Q: The target is a ubiquitin-like domain-containing protein from Solanoideae: MEGNKRNKRPFEEPSDKNHINLKIKSQDGTFMYYKVKPTSIMKRIFMSYSERKQILNYKTVRFLYNGNRVSSRSTVNQLGLEDGDEIDAMLDQEGGGFAN

The starting binder is a nanobody, numbered sequentially: EVQLVESGGGLVQPGGSLTLSCAASGSWLNVKYMAWYRQAPGKKRELVAGILYDGIALYMDSVKGRFTISRDNAKNSVYLQMNSLRAEDTAVYYCAAEVLVPGLHIYWGQGTLVTVSS

Co-folded model of the target and the binder:
């Protein structure tokens, strides 16, 4: 029996020529998928993620790409992000000690 | 004030497609984000997809690859193209607009029913 593994893999979808898909992985293992331009500033993506996760201040979230912290001031292109790339979102708990 | 009117709901077979539309009227100022939510019987209303004014789109895992959100700022409209529909997509779909004023305010449409039945 011949299984249908996949339809013909489209190499490129012509209707979406200047966008890439990024995914942000939450600590609970769920993903949020963003369709962005290479010129999009990461701050806008991080703020959107935080608002949807009901996190009051996006700066309390550590966003990591391959384990390295991602600057919110960088564009997608400046970070070299490609279609399908994954960013990890680690909630920065209020666990920093106060020096008394 | 923003007023939202959804359309395009209906009965469709599994594997079928529908396009939902949402037209906004009233003050469009400060509408930074438009979204589609859905609520199935007995469940909480959940986000499906959203789109920012500049076209940055986001999708929940359950619909990624099947649904596409788009926005026509000239017509003050947002669309949800739903493909490969499944029974679990049966719900009332709501258009939402998030307006940045002092604080955040969300305007809701009245909803449009999508039924996916074999």
């Amino acid at each position: 029996m011949e299984g249908n593994k996949r339809n013909k893999r489209p190499f490129e979808e012509p209707s979406d020529k200047n966008h890439i898909n990024l995914k942000i992985k939450s600590q609970d293992g769920t993903f949020m998928y963003y369709k962005v331009k290479p010129t999009s500033i990461m701050k806008r993506i991080f703020m959107s993620y935080s608002e949807r996760k009901q996190i009051l201040n996006y700066k309390t979230v550590r966003f990591l790409y391959n384990g390295n912290r991602v600057s919110s001031r960088s564009t997608v292109n400046q970070l070299g992000l490609e279609d399908g790339d994954e960013i990890d979102a680690m909630l920065d708990q209020e666990g920093g000690g106060f020096a008394n | 004030e923003v007023q939202l009117v959804e359309s395009g709901g209906g009965l469709v077979q599994p594997g079928g497609s529908l396009t939902l539309s949402c037209a906004a009227s009233g003050s469009w100022l400060n509408v930074k984000y438009m979204a589609w939510y859905r609520q199935a019987p007995g469940k909480k209303r959940e986000l499906v997809a959203g789109i920012l004014y500049d076209g940055i789109a986001l999708y929940m895992d359950s619909v990624k690859g099947r649904f596409t959100i788009s926005r026509d700022n000239a017509k003050n409209s947002v669309y949800l193209q739903m493909n490969s529909l499944r029974a679990e997509d049966t719900a009332v779909y709501y258009c939402a607009a998030e307006v940045l004023v002092p604080g955040l305010h969300i305007y809701w449409g009245q909803g449009t029913l999508v039924t996916v039945s074999s």

A: Each mutation's effect is inferred from how a model rates the predicted interface, so structures and outcomes alike are computed, not measured.

Q: The first step is Y59G. Binder Tyr59, in CDR2, makes a backbone-to-backbone hydrogen bond with target Tyr33. What happens with glycine there?

A: Binding is predicted to weaken sharply, so the starting design remains the parent, the best design so far. The model finds no reliable pose. Glycine can form the same bond, but its flexibility may make this stretch harder to align with the target's strand.

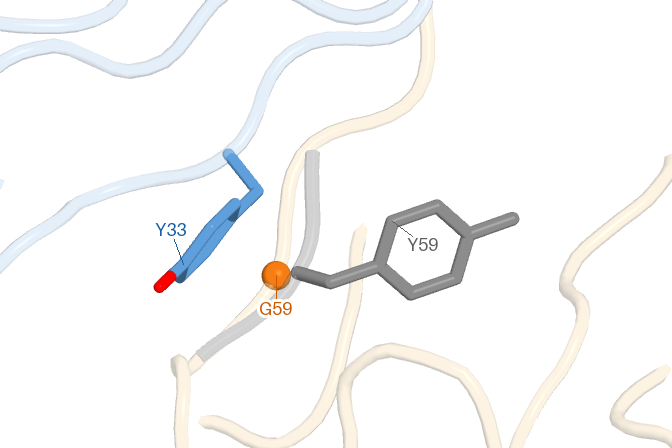
Y59G overlaid on the parent's pose, with the old side chain gray, the new residue orange and target Tyr33 blue. Dashes in these pictures mark polar contacts in a single prediction; a bond that most other predictions lack is treated as absent in the text.

Q: Binder Ala57, also in CDR2, pairs its backbone with that of target Lys35. What does A57L do?

A: Predicted binding is essentially unchanged, and the parent stays. Leucine keeps the hydrogen bond and adds packing against Lys35, while the pose shifts. An extra contact does not necessarily bring a gain.

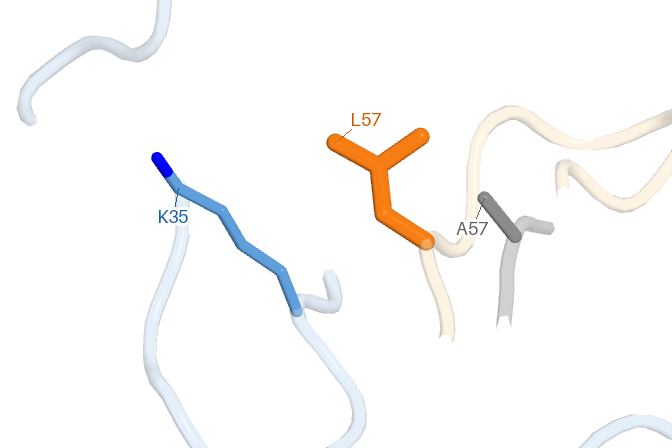
A57L beside target Lys35.

Q: In the same loop, binder Ile56 nestles against target Tyr34, Val36 and Ser40. How does I56W fare?

A: It is far less likely to bind, by the model, and is dropped. Its placement is uncertain, but tryptophan's double ring is probably too bulky for the space isoleucine fills.

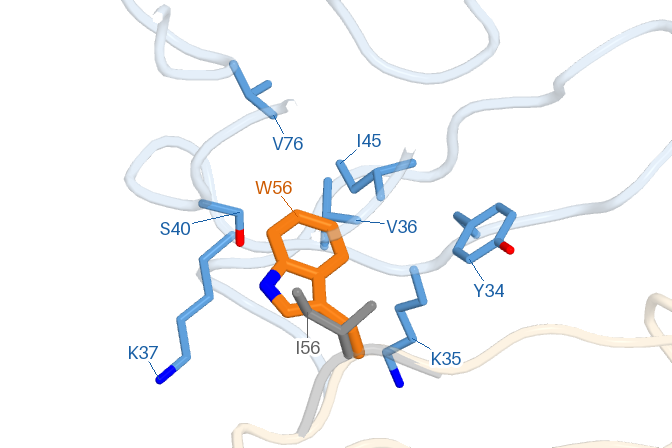
I56W on the parent's pose, among target residues including Tyr34, Val36 and Ser40.

Q: What about L58V? Binder Leu58, in CDR2, lies against target Tyr34 and Arg52.

A: The mutation is predicted to impair binding, so leucine stays. No dependable pose emerges. Leucine spans a strand residue and a helix residue of the target, and valine may be too short to reach both.

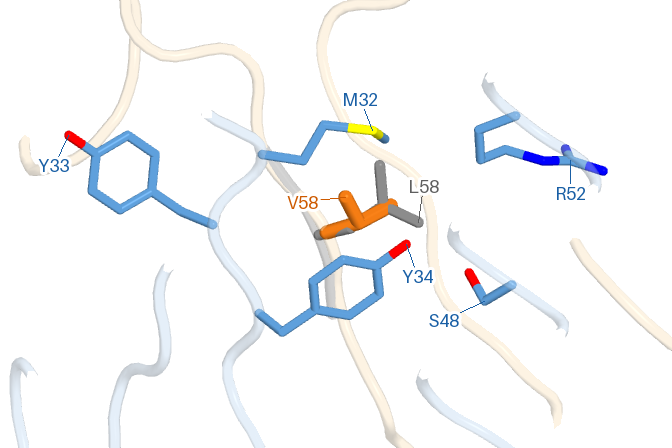
L58V with target Met32, Tyr33, Tyr34, Ser48 and Arg52.

Q: Y59A returns to the binder tyrosine whose backbone pairs with target Tyr33. What does alanine do?

A: This variant is predicted to bind much more weakly and is set aside, with no clear docking position. Alanine lacks glycine's unusual flexibility, so that alone cannot explain both results. The tyrosine side chain itself seems to matter, perhaps by bracing the paired segment.

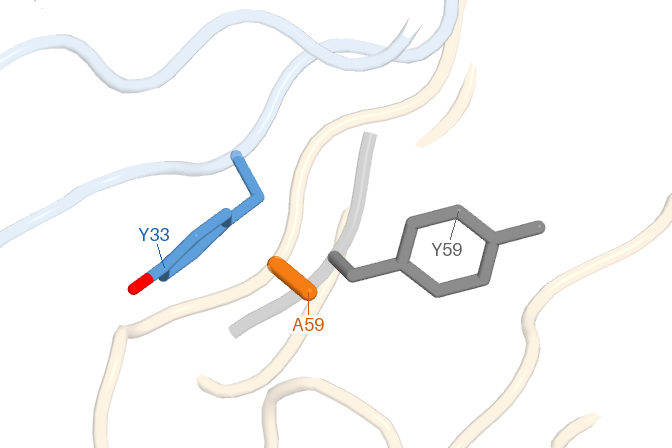
Y59A next to target Tyr33.

Q: I56Y puts tyrosine where the binder's isoleucine meets target Tyr34, Val36 and Ser40. What is the result?

A: It is predicted to impair binding severely, and Ile56 is retained. The model cannot settle on a pose. As with tryptophan, a large flat ring may fit poorly where a compact, branched side chain sits.

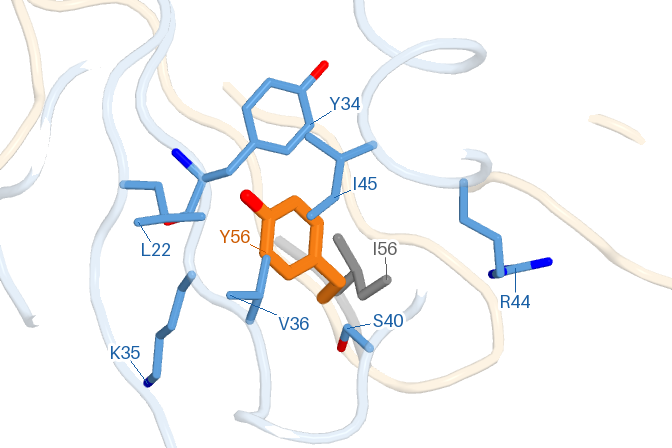
I56Y on the parent's pose, with target residues including Tyr34, Val36, Ser40 and Ile45.

Q: Binder Leu52, in CDR2, only grazes target Arg44 and Ser48. How does L52A turn out?

A: By the model, it is much less likely to bind, so the parent stands. There is no trustworthy pose, and leucine's light contacts do not explain so large an effect. It may help support the loop's shape.

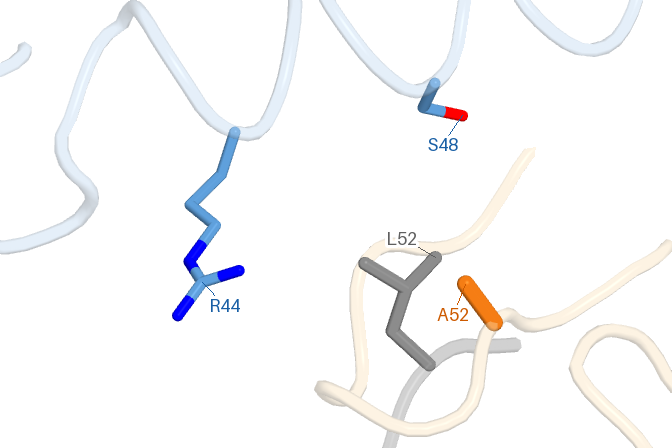
L52A near target Arg44 and Ser48.

Q: And L52D, which replaces that leucine with an acid near target Arg44 and Ser48?

A: Binding is predicted to weaken, and leucine is kept. The pose is too uncertain to show whether a salt bridge forms. A negative charge near arginine apparently does not make up for the lost hydrophobic bulk.

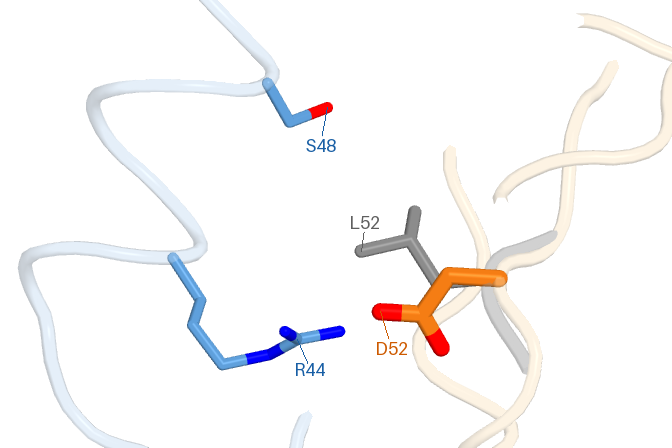
L52D overlaid on the parent's pose, with target Arg44 and Ser48.

Q: I56Q swaps the binder's isoleucine for glutamine, facing target Tyr34, Val36 and Ser40. What follows?

A: The variant is predicted to bind far more weakly and is discarded. It too lacks a reliable pose. Glutamine has no bulky ring but is polar, so together the substitutions suggest this site needs both compact shape and hydrophobic character.

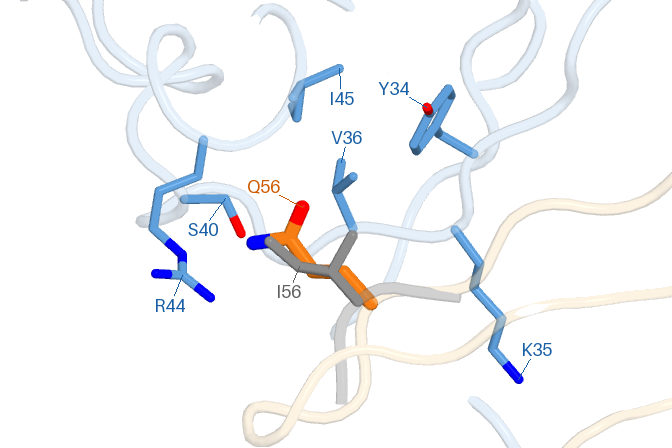
I56Q on the parent's pose, amid target residues including Tyr34, Val36 and Ser40.

Q: Next is A57I, at the binder alanine whose backbone bonds to target Lys35. How does it compare?

A: It is predicted to improve binding and becomes the parent. Isoleucine preserves the bond and rests against Lys35. Leucine makes those contacts too, so the difference may lie in isoleucine's branching at the beta carbon, which favors the extended backbone needed for strand pairing.

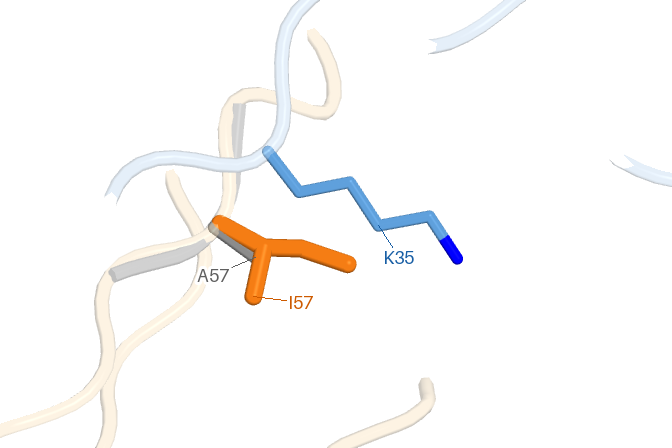
A57I beside target Lys35.

Q: Binder Ile57 now both bonds to and leans on target Lys35. What does I57S do?

A: Serine is predicted to weaken binding, so Ile57 carries forward. The backbone bond survives, but the packing against Lys35 disappears, as does a contact between binder Leu58 and target Met32. Isoleucine may therefore also help position its neighbor.

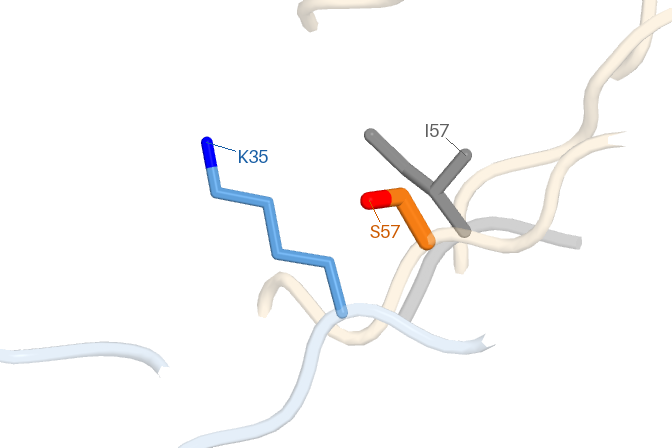
I57S with target Lys35.

Q: Binder Asp54, in CDR2, forms a salt bridge with target Arg44. What happens with D54Q?

A: The variant is less likely to bind, by the model, and aspartate stays. Glutamine hydrogen-bonds to Arg44 and lies against it, but a neutral amide probably cannot replace the attraction between opposite charges.

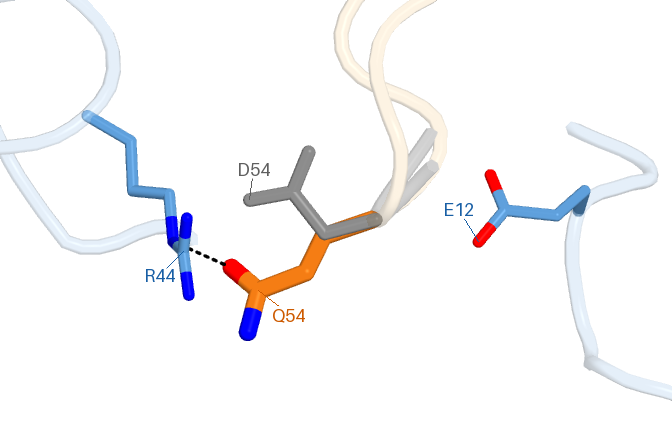
D54Q with target Glu12 and Arg44, the parent overlaid on the variant's pose.

Q: Binder Lys32, in CDR1, has no consistent contact with the target. How does K32S fare?

A: It is predicted to impair binding and is not kept. Serine makes no lasting contact either, so the contacts leave this result unexplained.

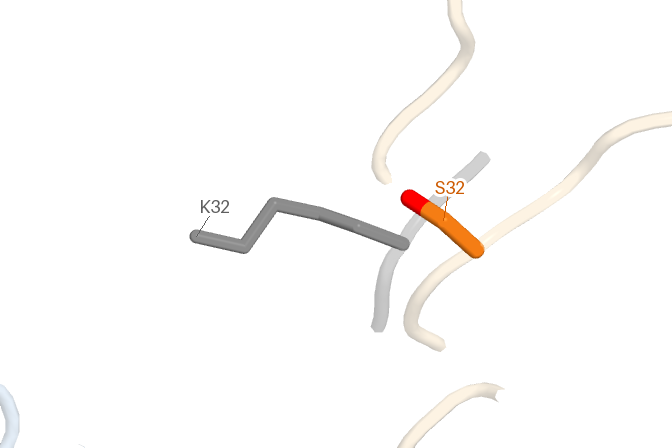
K32S with the parent overlaid on the variant's pose and no target residue near enough to draw.

Q: The binder's own Tyr33, in CDR1, rests against target Arg52. What about Y33H?

A: This variant is predicted to bind more weakly, leaving the parent in place. Histidine only brushes target Glu51 and Arg52. Its smaller, more polar ring probably offers the arginine a poorer packing surface.

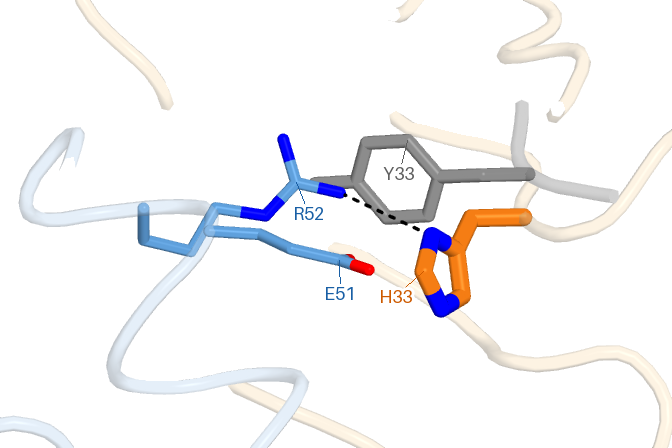
Y33H near target Glu51 and Arg52.

Q: In CDR3, binder Glu98 makes a salt bridge with that same Arg52. What does E98Y do?

A: It is predicted to weaken binding drastically, so glutamate remains. The model cannot place this variant with confidence. Losing the arginine's charge partner is a likely cause, and the added bulk may contribute.

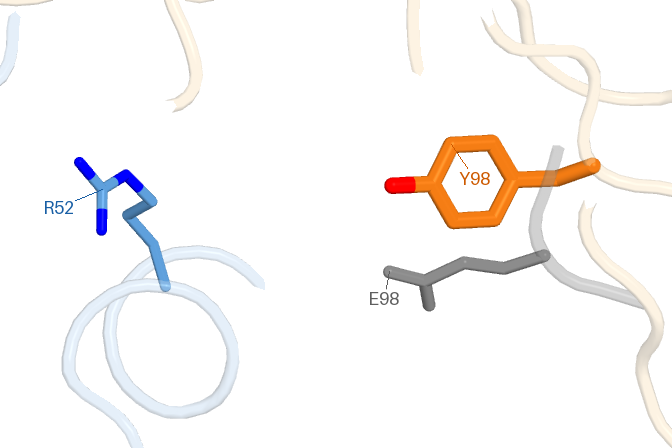
E98Y beside target Arg52.

Q: Y33F removes the hydroxyl from the binder tyrosine lying against target Arg52. What is the outcome?

A: The variant is predicted to bind much more tightly and becomes the parent, carrying A57I too. Phenylalanine meets the same arginine, so the contacts alone do not explain the gain. Taken with histidine's result, it suggests that a ring without polar groups suits this position.

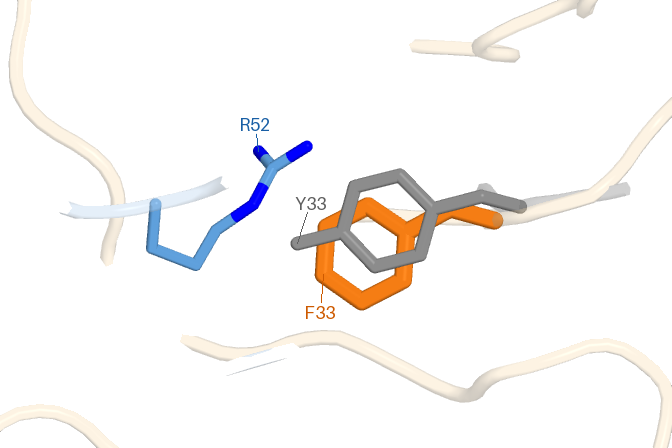
Y33F beside target Arg52.

Q: On this parent, L52Q replaces the binder leucine that lightly touches target Arg44 and Ser48. How does it do?

A: Glutamine is predicted to impair binding, and Leu52 stays. It gains a hydrogen bond to Ser48, and binder Ile56 now touches Arg44, but binder Leu58 loses its contact with target Met32. As with alanine and aspartate, the loop may miss leucine's hydrophobic support.

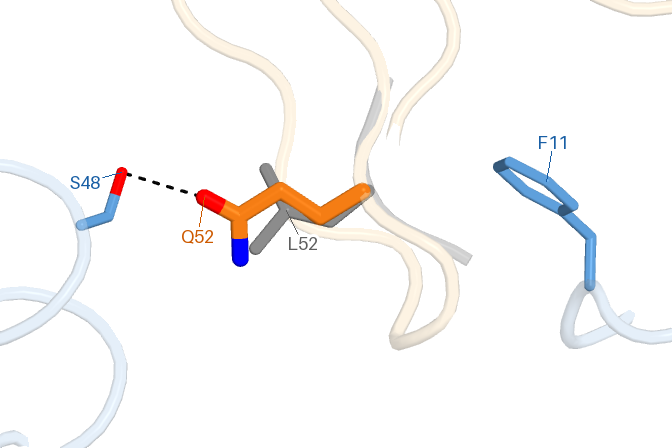
L52Q with target Phe11 and Ser48, the parent overlaid on the variant's pose.

Q: Binder Tyr53, in CDR2, makes only glancing contact with target Arg44. What comes of Y53D?

A: It is predicted to strengthen binding and is kept. Aspartate forms a salt bridge with Arg44, alongside the one from binder Asp54. Trading a marginal contact for a charge pair probably accounts for the gain.

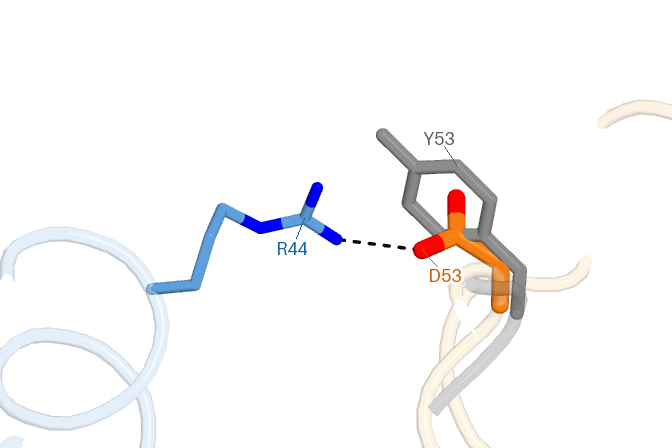
Y53D with target Arg44, the parent overlaid on the variant's pose.

Q: Which design ranks best overall?

A: The one combining Y33F, Y53D and A57I. It has a confidently modelled interface and is predicted to bind far more tightly than the start. Its sequence is: EVQLVESGGGLVQPGGSLTLSCAASGSWLNVKFMAWYRQAPGKKRELVAGILDDGIILYMDSVKGRFTISRDNAKNSVYLQMNSLRAEDTAVYYCAAEVLVPGLHIYWGQGTLVTVSS

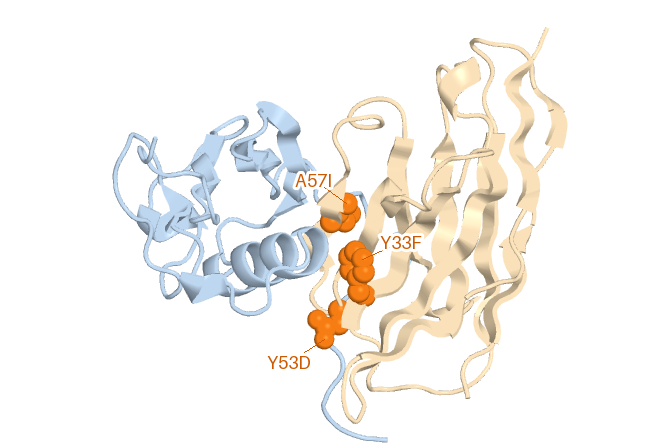
The whole final complex, with the target pale blue, the binder pale orange and the side chains that differ from the start as orange spheres.

Q: What does this target want from a binder?

A: The predictions favor a CDR2 that runs along the target's strand, with binder Ile57 and Tyr59 bonding through their backbones to target Lys35 and Tyr33. Beta-branched isoleucine suits position 57, and position 59 seems to need its large side chain. Binder Ile56 and Leu58 supply fitted hydrophobic packing around target Tyr34, while framework residues Met60, Asp61 and Lys64 extend the interface over target Phe31, Met32, Tyr33 and Asn21.

They also favor acidic partners for the target's helical arginines: binder Asp53 and Asp54 for Arg44, and Glu98 for Arg52. Around Arg52, the binder adds the nonpolar ring of Phe33, packing from Leu47 and a hydrogen bond from Tyr37.

In the binder, the predictions argue against aromatic or polar residues at 56, smaller ones at 58 or 59, and removing the acids at 54 or 98. They also favor keeping Leu52 and Lys32, which appear to matter despite little or no direct contact with the target.